# Varying an antibody Fv against a Sphingobacterium HPt domain-containing protein

Target, an HPt domain-containing protein from Sphingobacterium: MSKYLYIQPDLIKNNMFGDDQMIKTFIGMYLTHCQTDFNNLSQAVEQQDLAEISSKAHHMKPTMAYIGAKELHVQFQVLETAARRGTDLALILPLFHDLKKQFNHVMMELDHFYSSLS

Starting Fv, with heavy (HC) and light (LC) chains each numbered sequentially: VH: QVQLVQSGAEVRKPGASVKVSCKASGDTSSNYIISWVRQAPGQGLEWMGSILPSYGLAAYAQKFQGRVTITADESTSTAYMELSSLRSEDTAIYYCARYLVFYPEIDSWGKGTLVTVSS VL: DIQMTQSPSTLSASIGDRVTITCRASEGIFDLLAWYQQKPGKAPKLLIYKAGGLESGAPSRFSGSGSGTDFTLTISSLQPDDFATYYCQQGLSLRLTFGGGTKLEIK

All structures and effects described here come from computer prediction, and none is measured.

## 1. HC Leu52→Phe

With HC Leu52→Phe in CDR-H2, computed binding stays about level. The leucine lies against target Phe26 and Met29, whereas the ring meets target Met22, and HC Pro104 gains contact with target Tyr66. Trading one hydrophobic contact for another seems to bring no net benefit, so the starting design remains the parent.

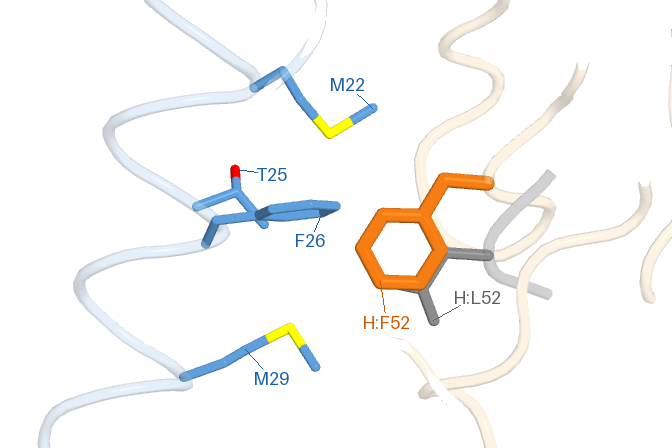
HC Leu52→Phe near target Met22, Phe26 and Met29, with the old side chain gray, the new one orange and target residues blue. Each close-up shows one of several predicted models, with close polar atoms joined by dashes; the description keeps to bonds found in a majority of the models.

## 2. LC Lys50→Arg

Predicted affinity rises with LC Lys50→Arg in CDR-L2. Lysine only grazes target His58 and Pro62, while arginine rests on Pro62, and HC Tyr103 gains a hydrogen bond to target His33. Both side chains are positive, so the advantage probably lies in arginine's reach and flat tip. This variant becomes the parent.

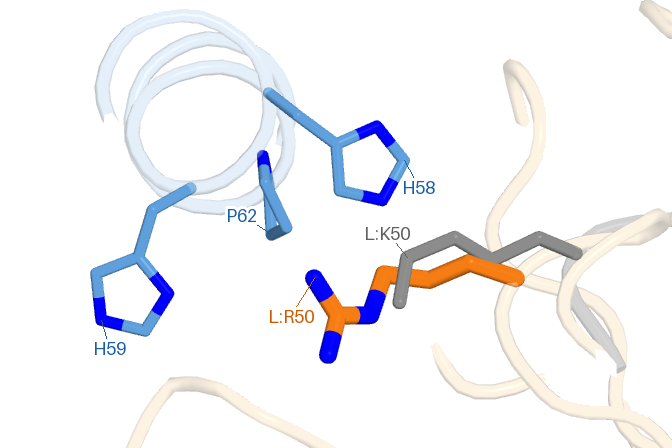
LC Lys50→Arg with target His58, His59 and Pro62.

## 3. HC Asn31→Met, HC Leu52→Val and LC Arg50→Tyr

Combining HC Asn31→Met, HC Leu52→Val and LC Arg50→Tyr lowers computed binding. HC Met31 (CDR-H1) still touches target Met29, and LC Tyr50 still touches Pro62, but HC Val52 exchanges target Phe26 and Met29 for Phe17.

In CDR-H3, HC Phe102 gains target Phe26, while HC Val101 loses Met29 and HC Tyr103 loses both Pro62 and a hydrogen bond to Asp37. That loop may be seated less well, though no single substitution can be blamed. The parent stays.

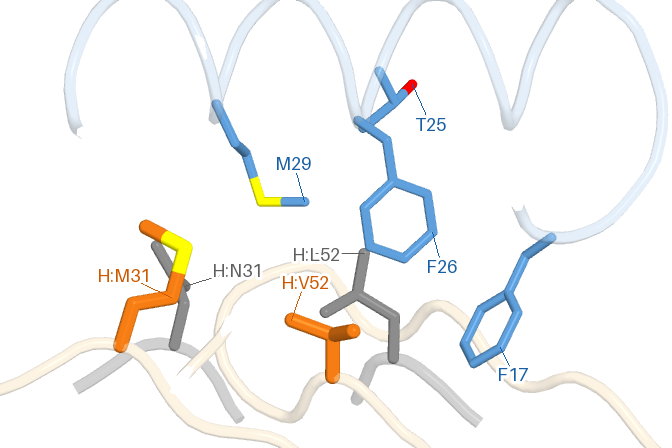
HC Leu52→Val and HC Asn31→Met with target Phe17, Phe26 and Met29.

## 4. LC Arg50→Trp

The LC Arg50→Trp variant scores about the same as the parent and is not kept. The indole extends arginine's contact with target Pro62 to His58 and His59, and LC Asp31 gains a hydrogen bond to target His73. A broad neutral group can apparently stand in for the charged one, but wider contact brings no gain.

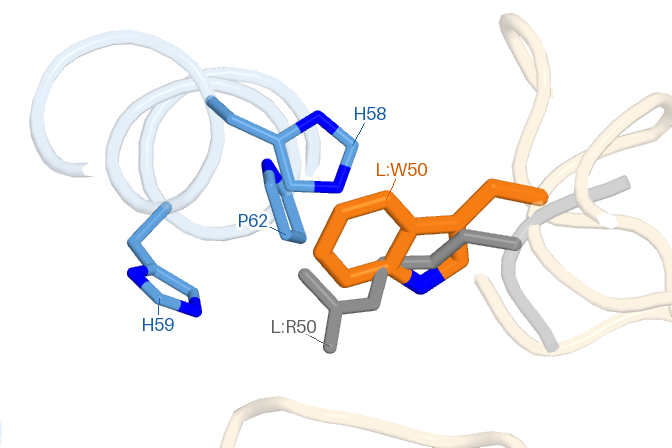
LC Arg50→Trp with target His58, His59 and Pro62.

## 5. LC Leu92→Ser

Computed binding goes down with LC Leu92→Ser in CDR-L3. Leucine covers target Ala65; serine gives this up, and its backbone hydrogen-bonds to target Asn15. HC Phe102 also picks up target Thr63. These additions apparently do not repay the lost nonpolar packing, and leucine stays.

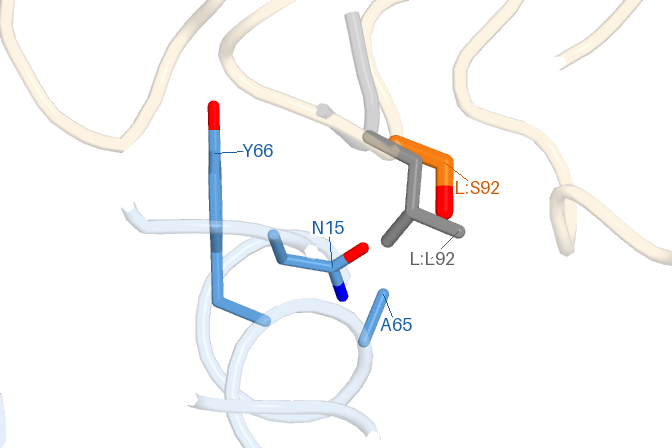
LC Leu92→Ser with target Asn15, Ala65 and Tyr66.

## 6. HC Tyr55→Phe, HC Pro104→Ile and LC Leu32→Val

A variant carrying HC Tyr55→Phe, HC Pro104→Ile and LC Leu32→Val scores below the parent and is dropped. HC Phe55 (CDR-H2) keeps target Thr25 and Met29, and HC Ile104 (CDR-H3) keeps Tyr66. In CDR-L1, however, LC Leu32 sits against target Pro62 and Ala65, while the shorter valine hardly reaches Ala65. That gap is a plausible cause, as is losing proline's backbone constraint.

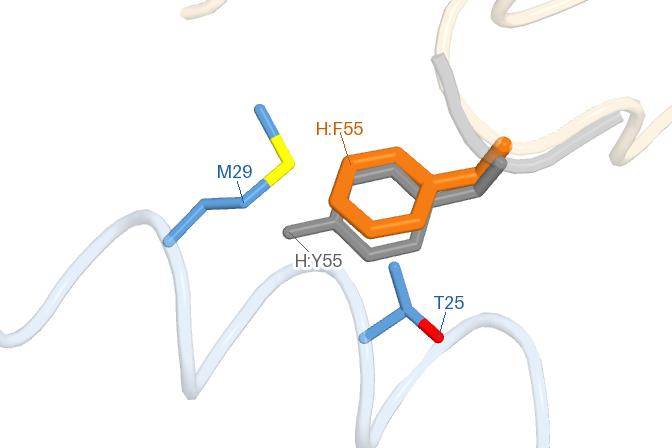
HC Tyr55→Phe with target Thr25 and Met29.

## 7. LC Asp31→Tyr

Predicted affinity falls with LC Asp31→Tyr in CDR-L1. The aspartate's salt bridge to target Lys61 gives way to ring packing on His73, and HC Val101 loses target Phe26. An acid likely suits the neighborhood of this lysine better than a bulky neutral ring, and the parent keeps its aspartate.

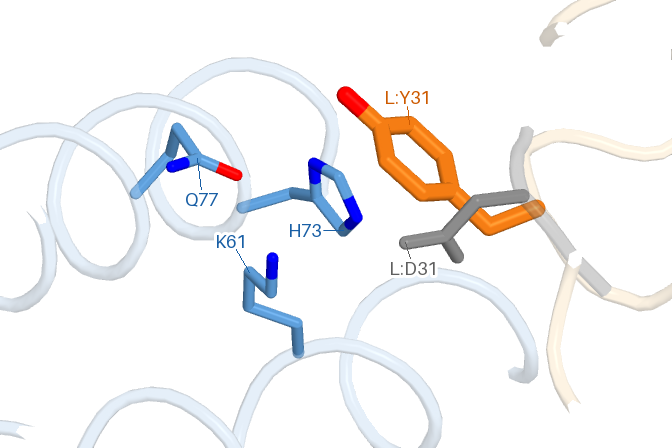
LC Asp31→Tyr with target Lys61, His73 and Gln77.

## 8. HC Ile33→Met

HC Ile33→Met in CDR-H1 leaves computed binding essentially unchanged. Isoleucine contacts target Phe26, and the longer methionine also reaches Phe17. Either nonpolar chain seems to suit these rings, with methionine's flexibility perhaps offsetting its reach. The parent is retained.

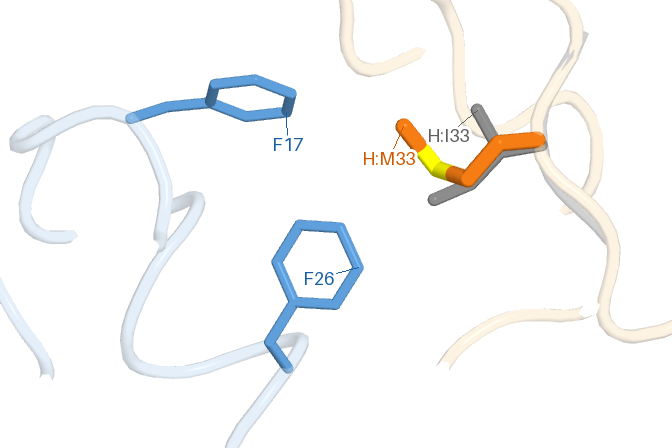
HC Ile33→Met with target Phe17 and Phe26.

## 9. HC Ala58→Pro, HC Pro104→Leu and LC Phe30→Ile

Together, HC Ala58→Pro, HC Pro104→Leu and LC Phe30→Ile send predicted affinity sharply down. HC position 58 (CDR-H2) only skims target Met22 either way, and HC Leu104 adds Pro62 to its Tyr66 contact. In CDR-L1, LC Phe30 spans target Ala65, Lys70 and His73, but isoleucine holds only Ala65.

HC Val101 gains packing and a backbone hydrogen bond with target Tyr30, yet HC Phe102 loses Tyr66 and HC Tyr103 loses His33. LC Arg50 also ends up near the like-charged target Lys61. The missing ring, the shifted loop and charge repulsion could all contribute, and the variant is discarded.

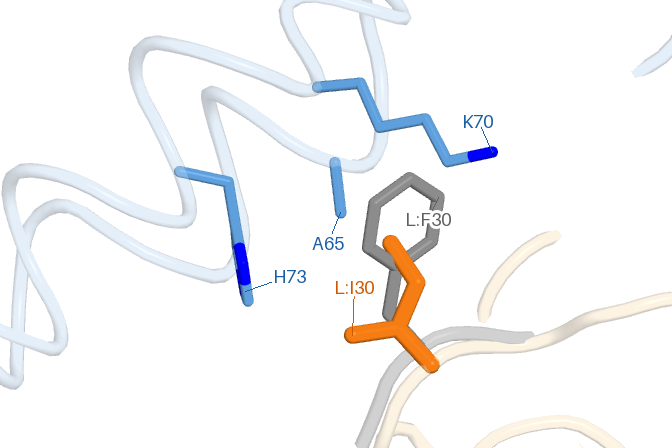
LC Phe30→Ile with target Ala65, Lys70 and His73.

## 10. HC Tyr99→Gln, HC Leu100→Asp and LC Phe30→Tyr

With HC Tyr99→Gln, HC Leu100→Asp and LC Phe30→Tyr, computed binding goes up by a large margin. Neither CDR-H3 position touches the target consistently, before or after, and LC Tyr30 covers target Ala65, Lys70 and His73 just as phenylalanine does.

Target Tyr66 loses HC Phe102 but gains LC Leu32 and Leu92, while target Met29 loses HC Leu52 and Tyr55. These contacts do not explain so large a gain; the new polar residues may act indirectly through loop shape. All three substitutions pass into the new parent.

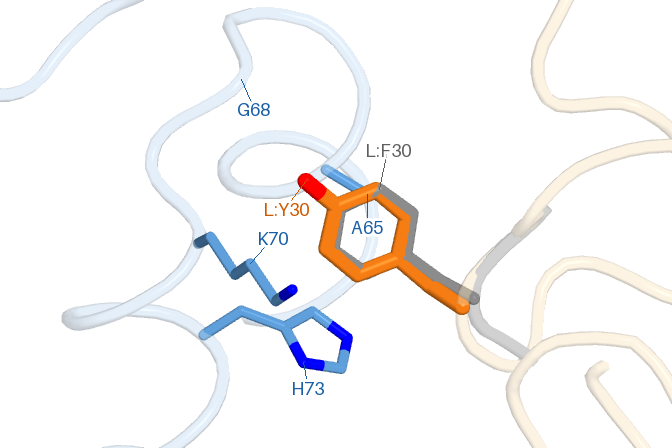
LC Phe30→Tyr with target Ala65, Lys70 and His73.

## 11. HC Leu57→Lys

Predicted affinity holds steady with HC Leu57→Lys in CDR-H2. Lysine abandons leucine's packing on target Gln21, Met22 and Thr25 for a salt bridge to Asp19. HC Tyr55 takes up Gln21 and Met22, and HC Leu52 regains Met29. The exchanges appear to cancel, and the parent stands.

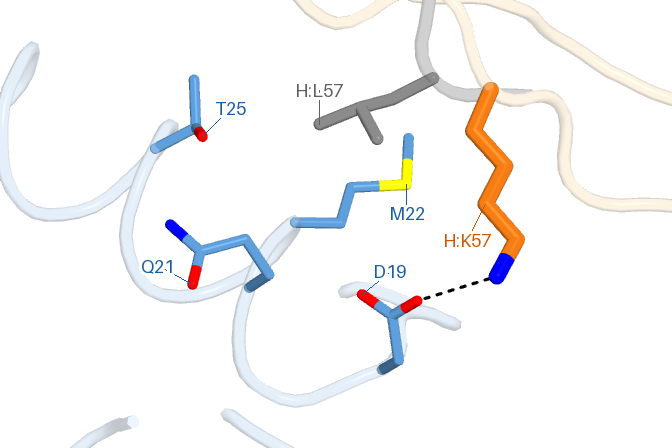
HC Leu57→Lys with target Asp19, Gln21, Met22 and Thr25.

## 12. HC Ser50→Phe

HC Ser50→Phe in CDR-H2 scores above the parent and replaces it. Serine has no lasting contact, whereas the ring nestles against target Phe17, Met22 and Phe26. Hydrogen bonds also appear from the HC Phe102 backbone to target Tyr66, and from LC Ser93 to the backbone of target Asn15. The likely lesson is that filling unused space beside hydrophobic residues pays.

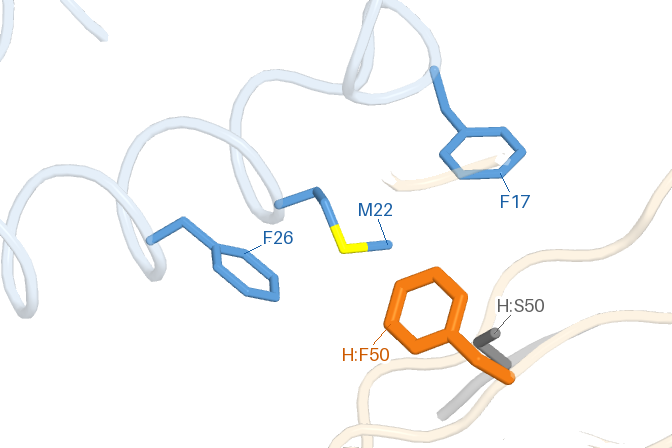
HC Ser50→Phe with target Phe17, Met22 and Phe26.

## 13. LC Asp31→Glu

LC Asp31→Glu makes little difference to computed binding and is not adopted. Both acids hydrogen-bond to target His73, but glutamate lies against Lys61 without aspartate's salt bridge. HC Asn31 also gains target Met29. Set beside the tyrosine result, this suggests that a nearby negative charge matters more than exact pairing.

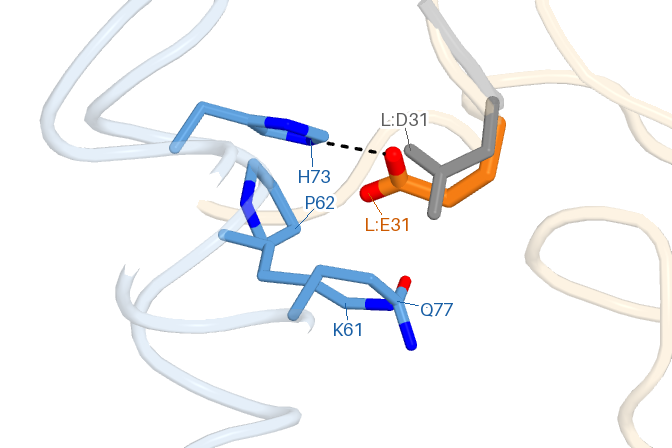
LC Asp31→Glu with target Lys61 and His73.

## 14. HC Asn31→Ser, HC Leu57→Val and LC Tyr30→Phe

The variant with HC Asn31→Ser, HC Leu57→Val and LC Tyr30→Phe scores level with the parent, which stays. HC position 31 loses its faint touch on target Met29, and HC Val57 keeps Met22 but not Gln21 or Thr25. LC Phe30 preserves target Ala65, Lys70 and His73. Unless effects cancel, the tyrosine hydroxyl is dispensable, hinting that variant 10 owes its gain to the CDR-H3 substitutions.

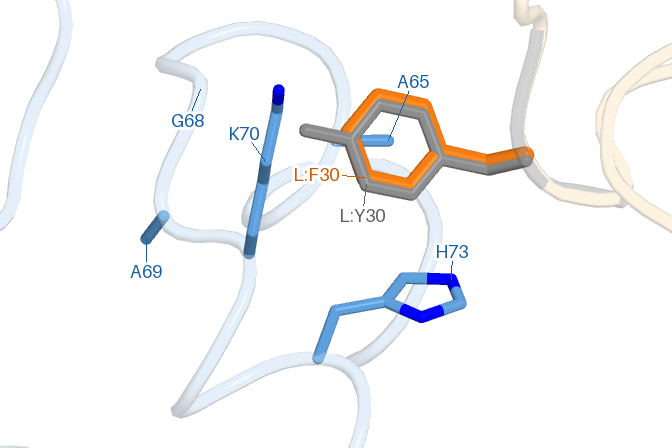
LC Tyr30→Phe with target Ala65, Lys70 and His73.

## 15. HC Pro104→Leu, LC Leu92→Trp and LC Leu94→Asp

Computed binding drops steeply with HC Pro104→Leu, LC Leu92→Trp and LC Leu94→Asp. HC Leu104 firms up a marginal contact with target Tyr66, and LC Trp92 adds target Leu11 to Ala65 and Tyr66. In CDR-L3, LC Leu94 lies among target Met16, Phe17, Met22 and Phe26 and hydrogen-bonds to Asn15, backbone to backbone. Aspartate retains only Phe17.

Despite some HC gains, LC Tyr30 loses target Lys70, LC Leu32 loses Ala65, and LC Ser93 loses its bond to Asn15. A charge in a hydrophobic cluster is the likeliest cause, though it is not tested alone. The variant is set aside.

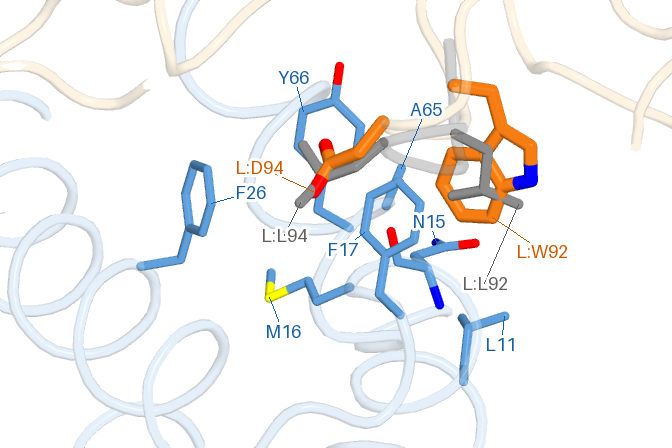
LC Leu94→Asp and LC Leu92→Trp with target Leu11, Asn15, Phe17, Phe26 and Tyr66.

## 16. HC Leu57→Phe, HC Pro104→Asp and LC Tyr49→Phe

HC Leu57→Phe, HC Pro104→Asp and LC Tyr49→Phe together score far below the parent and are not kept. HC Phe57 preserves target Gln21, Met22 and Thr25, and LC framework position 49 still just brushes His58. Where proline skims target Pro62 and Tyr66, HC Asp104 forms a backbone hydrogen bond to Tyr66.

HC Phe102 loses its own bond to that tyrosine, HC Tyr103 loses target Pro62, and LC Leu94 loses Met22. Minor gains elsewhere do not compensate, and removing the proline may unsettle CDR-H3.

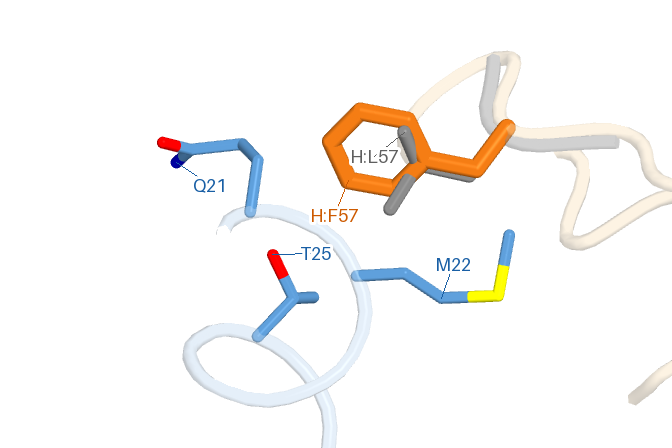
HC Leu57→Phe with target Gln21, Met22 and Thr25.

## What the predictions favor

Variant 12 is the best overall, scoring far above the start with a confidently predicted interface. It carries HC Ser50→Phe, Tyr99→Gln and Leu100→Asp, plus LC Phe30→Tyr and Lys50→Arg.

Final sequence: VH: QVQLVQSGAEVRKPGASVKVSCKASGDTSSNYIISWVRQAPGQGLEWMGFILPSYGLAAYAQKFQGRVTITADESTSTAYMELSSLRSEDTAIYYCARQDVFYPEIDSWGKGTLVTVSS VL: DIQMTQSPSTLSASIGDRVTITCRASEGIYDLLAWYQQKPGKAPKLLIYRAGGLESGAPSRFSGSGSGTDFTLTISSLQPDDFATYYCQQGLSLRLTFGGGTKLEIK

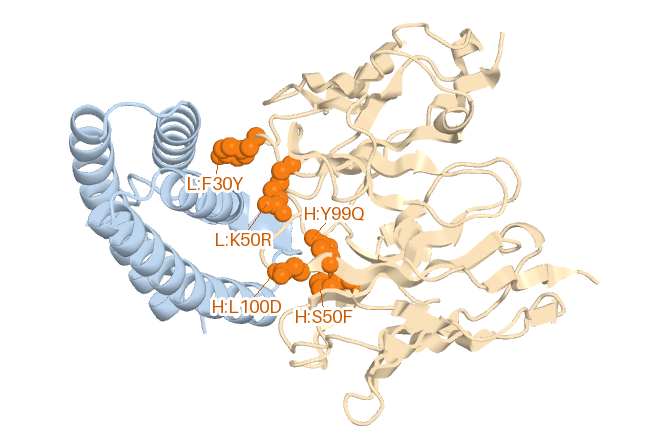
The final complex, with the target pale blue, the binder pale orange and side chains that differ from the start as orange spheres.

The predictions favor nonpolar cover over target Phe17, Met22 and Phe26, supplied by HC Phe50 and LC Leu94, with support from HC Ile33 and Leu52. Around target Pro62, Ala65 and Tyr66, they favor leucines at LC 32 and 92. CDR-H3 adds HC Val101 and Phe102 against target Met29, and HC Tyr103 against His59 and Pro62.

The LC does best with an aromatic ring at 30 for target Lys70 and His73, an acid at 31 near Lys61, and arginine or tryptophan at 50 near His58. HC Gln99 and Asp100 are worth keeping together despite lacking steady contacts, while HC 57 tolerates varied side chains.

The predictions disfavor serine at LC 92 and tyrosine at LC 31. On evidence from combined substitutions only, they also argue against a charge at LC 94, smaller side chains at LC 30 or 32, and replacing HC Pro104.